# Antibody contacts with a DUF5615 protein

The surface this antibody Fv covers on a bacterial DUF5615 domain-containing protein is largely helical, with a cluster of arginines beside a hydrophobic patch. All structures and outcomes here are computed predictions, untested by experiment.

Target: MRVLLDENLPRRLKRFFNEGVEVITVSERGWKGLKNGELLRVAQIEFEVFITTDKGIPYQQNLSLYSIAIIILEAKSNRFEDLSPLLPKIEETLQSIKVGQLIRVSS

Starting binder: VH: QVQLVQSGAEVKKPGASVKVSCKASGYTFTDYVMHWVRQAPGQGLEWIGYILPYIGRTYYNQKFKNRVTMTRDTSTSTAYMELSRLRSEDTAVYYCARLYFHDPDSDDNESIWGQGTTLTVSS VL: DIQMTQSPSSLSASVGDRVTITCKASQSIIDDGYNLLNWYQQKPGKAPKLLIYAGSSLASGVPSRFSGSGSGTDFTLTISPVQAEDFATYYCQQDFDLPDTFGAGTKLELK

Folding the sequences together gives this model.
């Protein structure tokens, strides 16, 4: 499974996913600074899931137009110590999430 | 004072197991990754793996995956590494460490190491 | 796995010398413009101490006579001028990809 992390998430988070999840950041893929609509449009070609803390995406975008699933992380901050506790729920969600779904993950 | 204090030296026979402890103090134990690194006599540093103490997530260097288990007790701020089916080649000093990891969103620029635990495996 | 090749394995120097130690990664270890390479110093019987992080940044309390340079796959630690307390073993380490790997070390000895 190929997962895209939004550029505002700490890069070091990617190292702590279970094996079998291929995690790439927006910055690593060369897509830094793309607006959400363009980002989702290019990301859906290569990635199954986009992970972000941007709670505005469901209000900005018609998600039925995209073939990528979205996980919105709801944490105290974007710091590693606030996001890494969500890893078990994120990975549980990855096993069940379907194309076009948006799921919110919180502690 | 931020410090990592490890359990004392161990002498074991081949085929036995060892469990090394690492007690953290002076910082929030669950906020940082804990690494284990070993150094055989006269040799370089070899990374064994990590534990993420908040959730207990581990990753093991493939060389050790069948023989190593890392755990922690968050109530005592203590990490543990157990190595089983010991061989003479496992004779080394074993370190726990809070290693620097690059994160442009963090101003953490420190590495904190335990004092090391000497393991001798001999017949 | 990313292999880290250090050279030389040992070198002799006098106090006041300029020394260089090299480290080569088996693949590029740049992420988002940052070189994910660290340098450690280890004295006998002691745990390693971080000297340089992110290729060229000095760790807290490290004297400016230590410097890191290089990019991508080729990295250099420079000590100038060498002081008496600098005789030790030096390791490079990458934190780009798992497993973390260290170079084999370079022993700096008094000539």
């Amino acid at each position: 499974m190929r997962v895209l992390l939004d550029e505002n998430l700490p890069r070091r988070l990617k190292r702590f996913f279970n094996e079998g999840v291929e995690v790439i950041t927006v910055s690593e893929r060369g897509w830094k600074g793309l607006k959400n609509g363009e980002l989702l449009r290019v990301a859906q070609i290569e990635f199954e899931v986009f992970i972000t803390t941007d709670k505005g995406i469901p209000y900005q975008q018609n998600l039925s137009l995209y073939s990528i699933a979205i996980i919105i992380l709801e944490a105290k901050s974007n710091r590693f110590e606030d996001l890494s506790p969500l890893l078990p729920k994120i990975e549980e969600t990855l096993q069940s999430i379907k194309v076009g779904q948006l799921i919110r993950v919180s502690s | 004072q931020v410090q990592l204090v490890q359990s004392g030296a161990e002498v074991k026979k081949p085929g036995a197991s060892v469990k090394v402890s690492c007690k953290a103090s002076g910082y929030t134990f669950t906020d940082y990754v804990m690494h284990w690194v070993r150094q055989a006599p006269g040799q370089g540093l070899e990374w064994i793996g990590y534990i993420l103490p908040y959730i207990g997530r581990t990753y093991y260097n493939q060389k050790f995956k069948n023989r190593v288990t890392m755990t922690r007790d968050t109530s005592t701020s203590t990490a543990y590494m157990e190595l089983s089916r010991l061989r003479s080649e496992d004779t080394a000093v074993y370190y726990c460490a809070r290693l620097y990891f690059h994160d442009p969103d963090s101003d953490d620029n420190e590495s904190i190491w335990g004092q090391g635990t000497t393991l001798t495996v001999s017949s | 796995d990313i292999q880290m090749t250090q050279s030389p394995s040992s070198l002799s120097a006098s106090v006041g010398d300029r020394v260089t130690i090299t480290c080569k990664a088996s693949q590029s270890i740049i992420d988002d413009g940052y070189n994910l390479l660290n340098w450690y110093q280890q004295k006998p019987g002691k745990a390693p101490k971080l000297l340089i992080y992110a290729g060229s940044s000095l760790a807290s309390g490290v004297p400016s006579r230590f410097s890191g340079s290089g990019s991508g796959t080729d990295f250099t630690l420079t000590i100038s001028p060498v002081q008496a307390e600098d005789f030790a073993t030096y390791y490079c380490q990458q934190d780009f990809d798992l497993p973390d790997t260290f170079g084999a070390g370079t022993k700096l000895e008094l000539k």

Binder residues carry H: (heavy) or L: (light), and target residues have no prefix. Numbering is sequential along each chain. Each variant is built on and compared with the template, the best design so far.

## CDR-L3 and the heavy-chain loops

The backbone of L:Asp95 hydrogen-bonds to Arg15. Tryptophan in place of L:Asp95: keep or toss?

Prediction: Toss; modelled binding worsens sharply. The variant cannot be placed reliably on the target, perhaps because the bulky ring distorts CDR-L3.

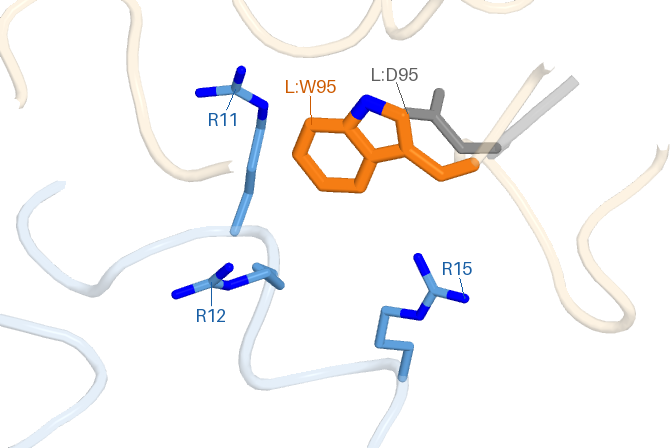
Tryptophan (orange) in place of L:Asp95 (gray), with target Arg11, Arg12 and Arg15 (blue). In every panel, a dashed line is a polar contact in that particular model; the text follows the consensus of the predictions, so the two can differ.

H:Tyr54 rests on Pro85, and H:Asp105 grazes Asn8. Asparagine in place of H:Tyr54, with tyrosine in place of H:Asp105, would impair recognition. True?

Prediction: Not true; recognition is expected to improve greatly, and both mutations enter the template. H:Asn54 hydrogen-bonds to Ser84. H:Tyr105 lies against Asn8, Pro10, Asn78 and Arg79, hydrogen-bonding to the Asn8 backbone and, through its own backbone, to Arg79. Covering these loops plausibly helps, though neither mutation can be credited alone.

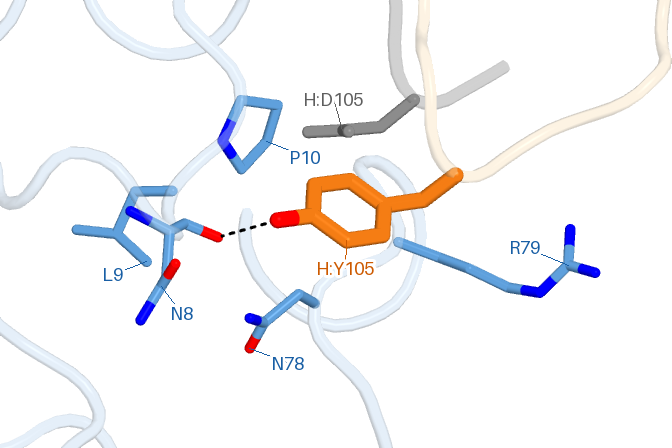
Tyrosine in place of H:Asp105, with target Asn8, Pro10, Asn78 and Arg79.

With tryptophan in place of H:Tyr105, the ring covering those loops, is binding preserved?

Prediction: No, computed binding is reduced. Tryptophan touches the same four residues but loses the hydrogen bond to Asn8, suggesting that tyrosine's hydroxyl matters.

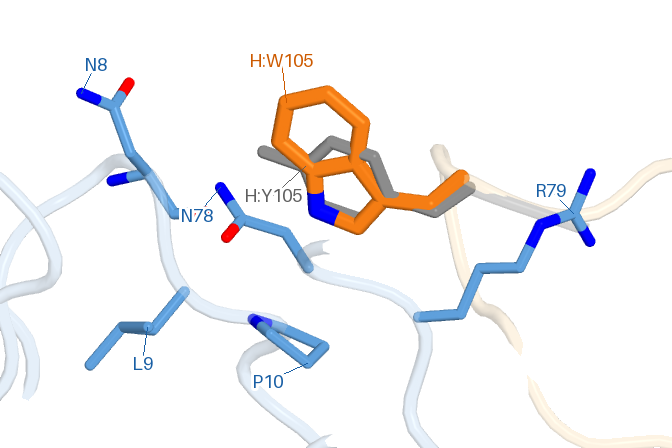
Tryptophan in place of H:Tyr105, with target Asn8, Pro10, Asn78 and Arg79.

H:His35, in CDR-H1, makes no lasting target contact. Does lysine in place of H:His35 enhance affinity over the template?

Prediction: No, predicted affinity is greatly diminished. Lysine makes no lasting contact either, while H:Tyr50 loses its hydrogen bond to the Arg15 backbone and H:Tyr59 meets Phe16. The effect seems indirect, perhaps from a positive charge unsettling neighbouring residues.

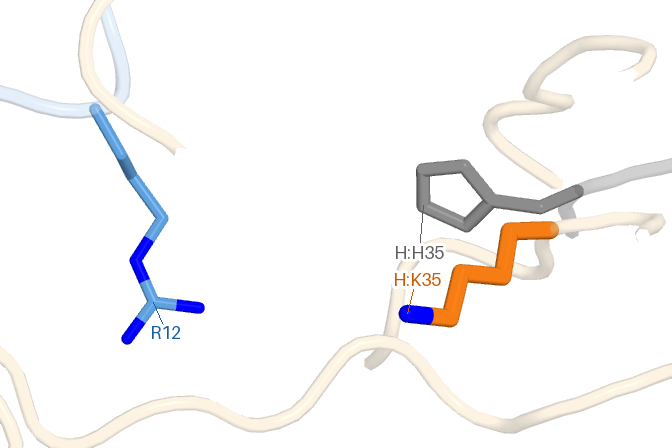
Lysine in place of H:His35, with target Arg12.

## Charged contacts around Arg15 and Glu91

L:Asp100, in CDR-L3, forms a salt bridge with Arg15. Does glutamine in place of L:Asp100 strengthen binding?

Prediction: No, modelled binding gets weaker. Neutral glutamine only brushes Arg15. L:Asp95 picks up a salt bridge to that arginine, apparently without making up the loss.

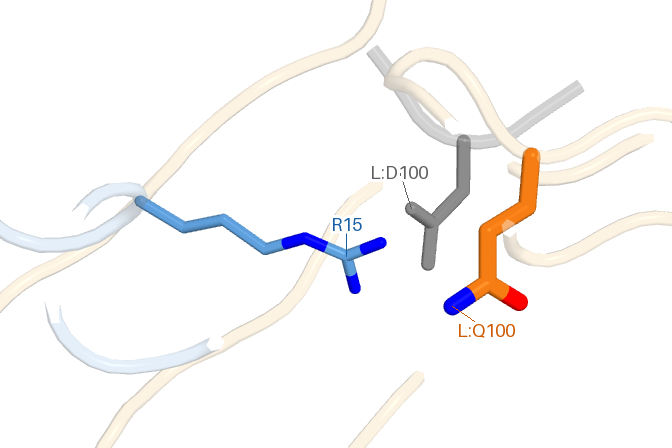
Glutamine in place of L:Asp100, with target Arg15.

H:Arg57, in CDR-H2, pairs with Glu91 and hydrogen-bonds to Asn18 and the Phe16 backbone. H:Phe101, in CDR-H3, leans on Arg12 and Phe80. Which direction does binding move with glutamate in place of each?

Prediction: Steeply downward in the model. H:Glu57 merely skims Phe16, Leu87 and Pro88, while H:Glu101 forms salt bridges with Arg12 and Arg15. Losing the bonds of H:Arg57 may be responsible, but this pair cannot settle that.

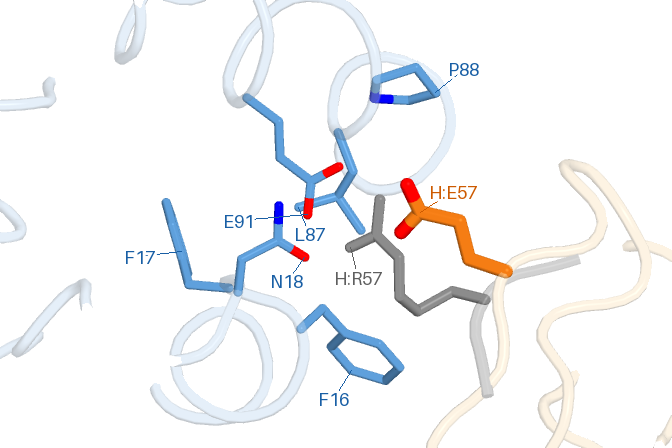
Glutamate in place of H:Arg57, with target Phe16, Asn18 and Glu91.

The template still has H:Arg57 linking Phe16, Asn18 and Glu91. Glutamine in place of H:Arg57: keep or toss?

Prediction: Toss; computed binding is far worse. No dependable bound arrangement emerges. Glutamine can hydrogen-bond, but probably lacks the reach and charge to engage all three partners.

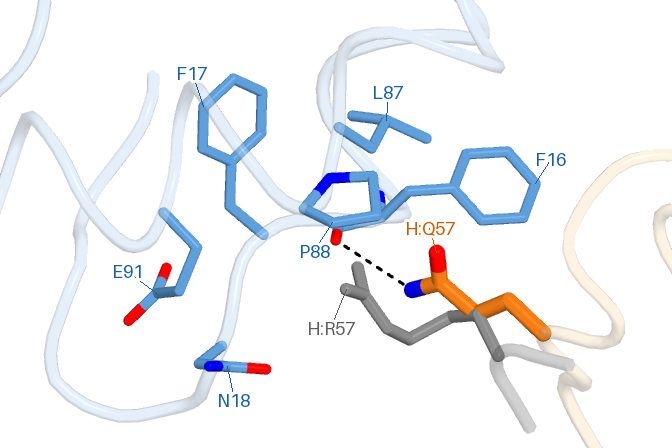
Glutamine in place of H:Arg57, with target Phe16, Asn18 and Glu91.

## Along the arginine-rich helix

L:Leu36, in CDR-L1, scarcely reaches Arg11. Tyrosine in place of L:Leu36 would impair recognition. True?

Prediction: Not true; predicted recognition improves, and L:Tyr36 joins the template. It settles against Arg11, and L:Asp31 gains a hydrogen bond to Ser27. An aromatic face likely suits arginine's flat, charged end better than leucine does.

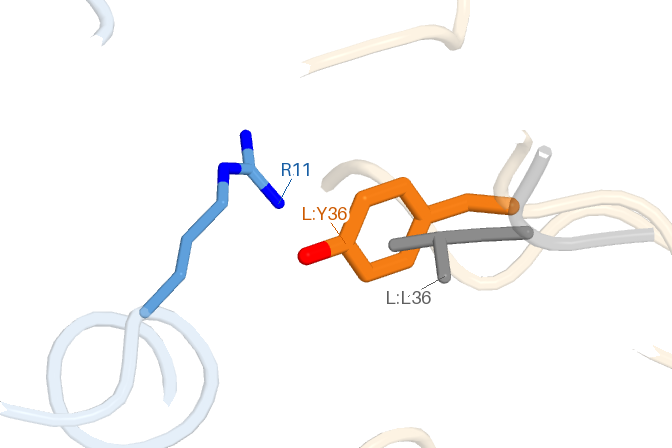
Tyrosine in place of L:Leu36, with target Arg11.

H:Phe101 contacts Arg12 and Phe80. Is binding preserved with glutamate in place of H:Phe101 as the only mutation?

Prediction: Preserved and improved in the model, so this becomes the template. Glutamate gives up Phe80 but stays against Arg12 and forms salt bridges with Arg12 and Arg15. Negative charge probably suits this basic spot, which also points to the change at H:Arg57 as the earlier pair's liability.

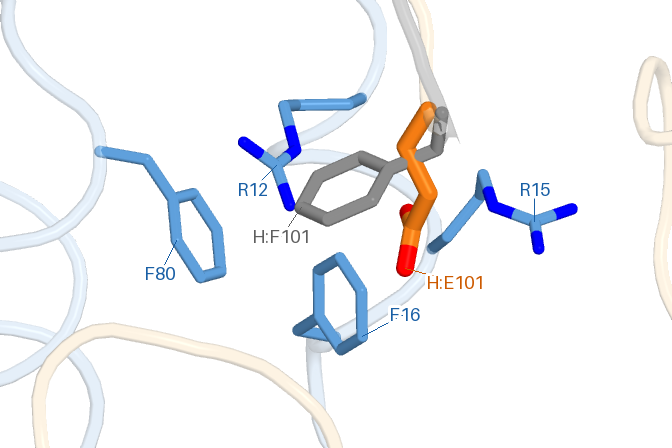
Glutamate in place of H:Phe101, with target Arg12, Arg15 and Phe80.

H:Glu101 now pairs with Arg12 and Arg15, and L:Asp100 with Arg15. Does glycine in place of H:Glu101, with tryptophan in place of L:Asp100, enhance affinity?

Prediction: No, expected affinity falls drastically. The variant finds no convincing position on the target. Removing two acids may leave the arginines short of partners, though added bulk or flexibility could contribute.

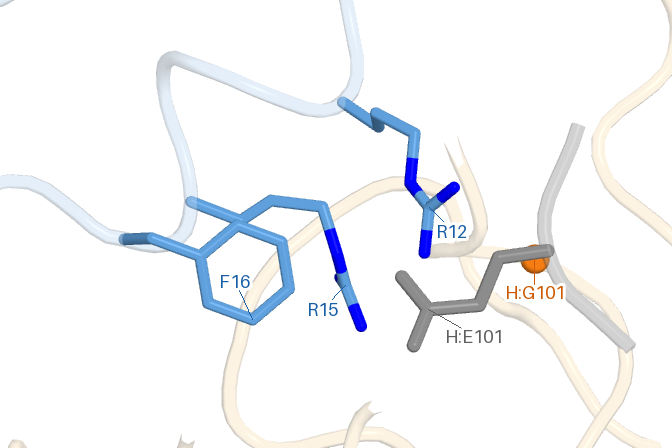
Glycine in place of H:Glu101, overlaid on the template's pose, with target Arg12, Arg15 and Phe16.

L:Asp97, in CDR-L3, forms a salt bridge with Arg11. Does isoleucine in place of L:Asp97 strengthen binding?

Prediction: No, computed binding stays about the same, and the template stands. Isoleucine has no persistent target contact, but L:Asp31 now pairs with Arg11, which may compensate.

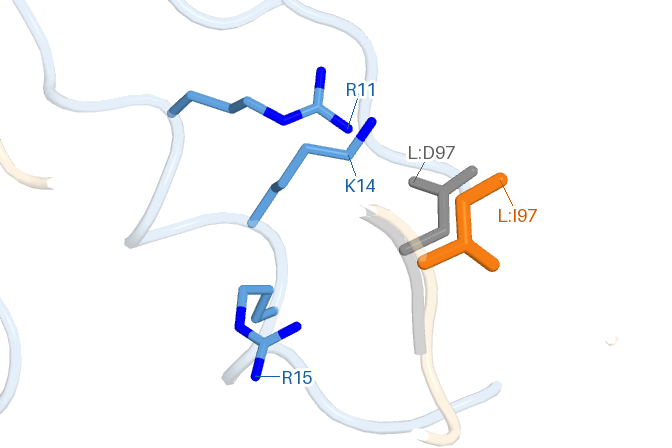
Isoleucine in place of L:Asp97, with target Arg11, Lys14 and Arg15.

H:Glu101 reaches both Arg12 and Arg15. Which direction does binding move with aspartate in place of H:Glu101?

Prediction: Nowhere; modelled binding stays roughly flat, and glutamate is retained. The shorter acid keeps its contact and salt bridge with Arg12 only, suggesting that the bridge to Arg15 is dispensable here.

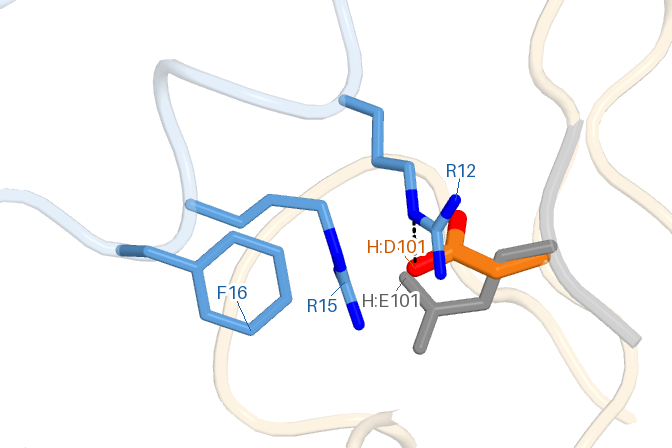
Aspartate in place of H:Glu101, with target Arg12, Arg15 and Phe16.

## CDR-H2 and CDR-L1

H:Ile55 sits against Leu87 and Pro88, and L:Tyr36 against Arg11. Leucine in place of H:Ile55, with histidine in place of L:Tyr36: keep or toss?

Prediction: Toss; predicted binding worsens greatly. Leucine keeps both contacts, histidine hardly meets Arg11, and H:Tyr105 loses a hydrogen bond to Asn78. The smaller ring may be costly, but the two mutations' effects cannot be separated.

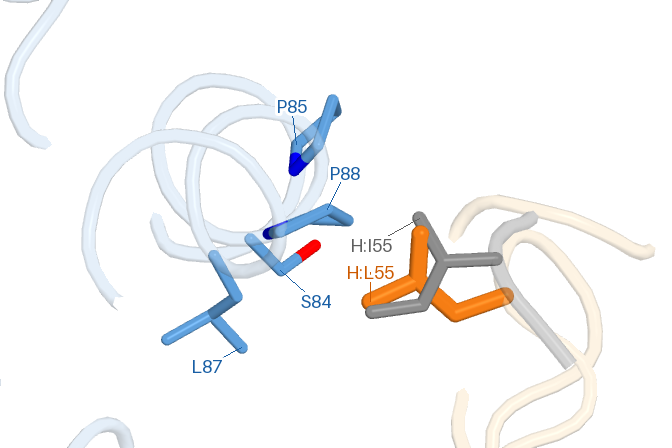
Leucine in place of H:Ile55, with target Leu87 and Pro88.

H:Asn54 hydrogen-bonds to Ser84. Aspartate in place of H:Asn54 would impair recognition. True?

Prediction: Not true; modelled recognition holds about steady, and the template keeps asparagine. Aspartate loses the bond and only grazes Pro85, so the Ser84 contact probably contributes little.

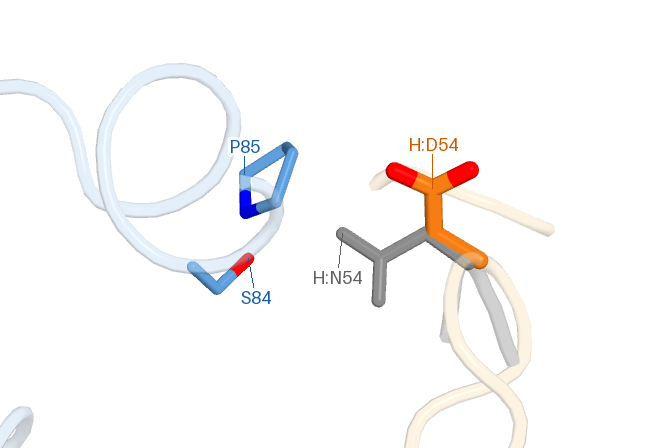
Aspartate in place of H:Asn54, with target Ser84 and Pro85.

## The whole interface

The best design carries H:Asn54, H:Glu101, H:Tyr105 and L:Tyr36. Its interface is confidently modelled, and it is predicted to bind far better than the starting binder.

Best design: VH: QVQLVQSGAEVKKPGASVKVSCKASGYTFTDYVMHWVRQAPGQGLEWIGYILPNIGRTYYNQKFKNRVTMTRDTSTSTAYMELSRLRSEDTAVYYCARLYEHDPYSDDNESIWGQGTTLTVSS VL: DIQMTQSPSSLSASVGDRVTITCKASQSIIDDGYNYLNWYQQKPGKAPKLLIYAGSSLASGVPSRFSGSGSGTDFTLTISPVQAEDFATYYCQQDFDLPDTFGAGTKLELK

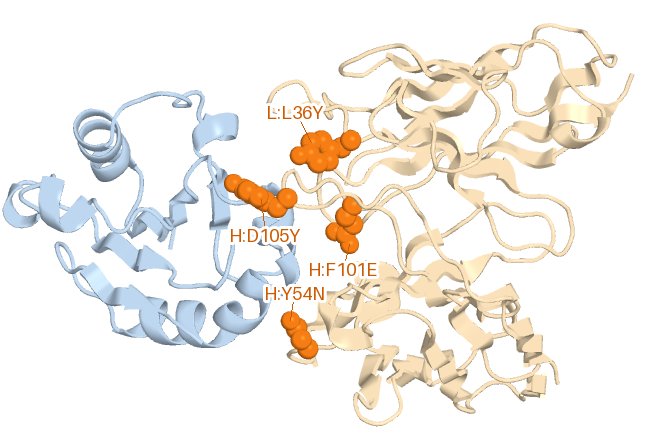
The final complex, with the target pale blue, the binder pale orange and side chains that differ from the start as orange spheres.

The predictions favor acids facing the target's arginines: glutamate or aspartate at H:101 for Arg12, and aspartate at L:100 for Arg15. They favor arginine at H:57 for Glu91 and the Phe16 backbone, tyrosine at H:105 over the loops around Asn8 and Arg79, and tyrosine at L:36 against Arg11. H:Val33, H:Tyr50, H:Leu52 and H:Ile55 cover the hydrophobic patch, though none is varied alone. There is latitude for aspartate at H:54 and isoleucine at L:97.

The predictions disfavor glutamine at H:57 or L:100, lysine at H:35, and tryptophan at L:95 or H:105. They also weigh against replacing the acids at H:101 and L:100 together with glycine and tryptophan, or combining leucine at H:55 with histidine at L:36.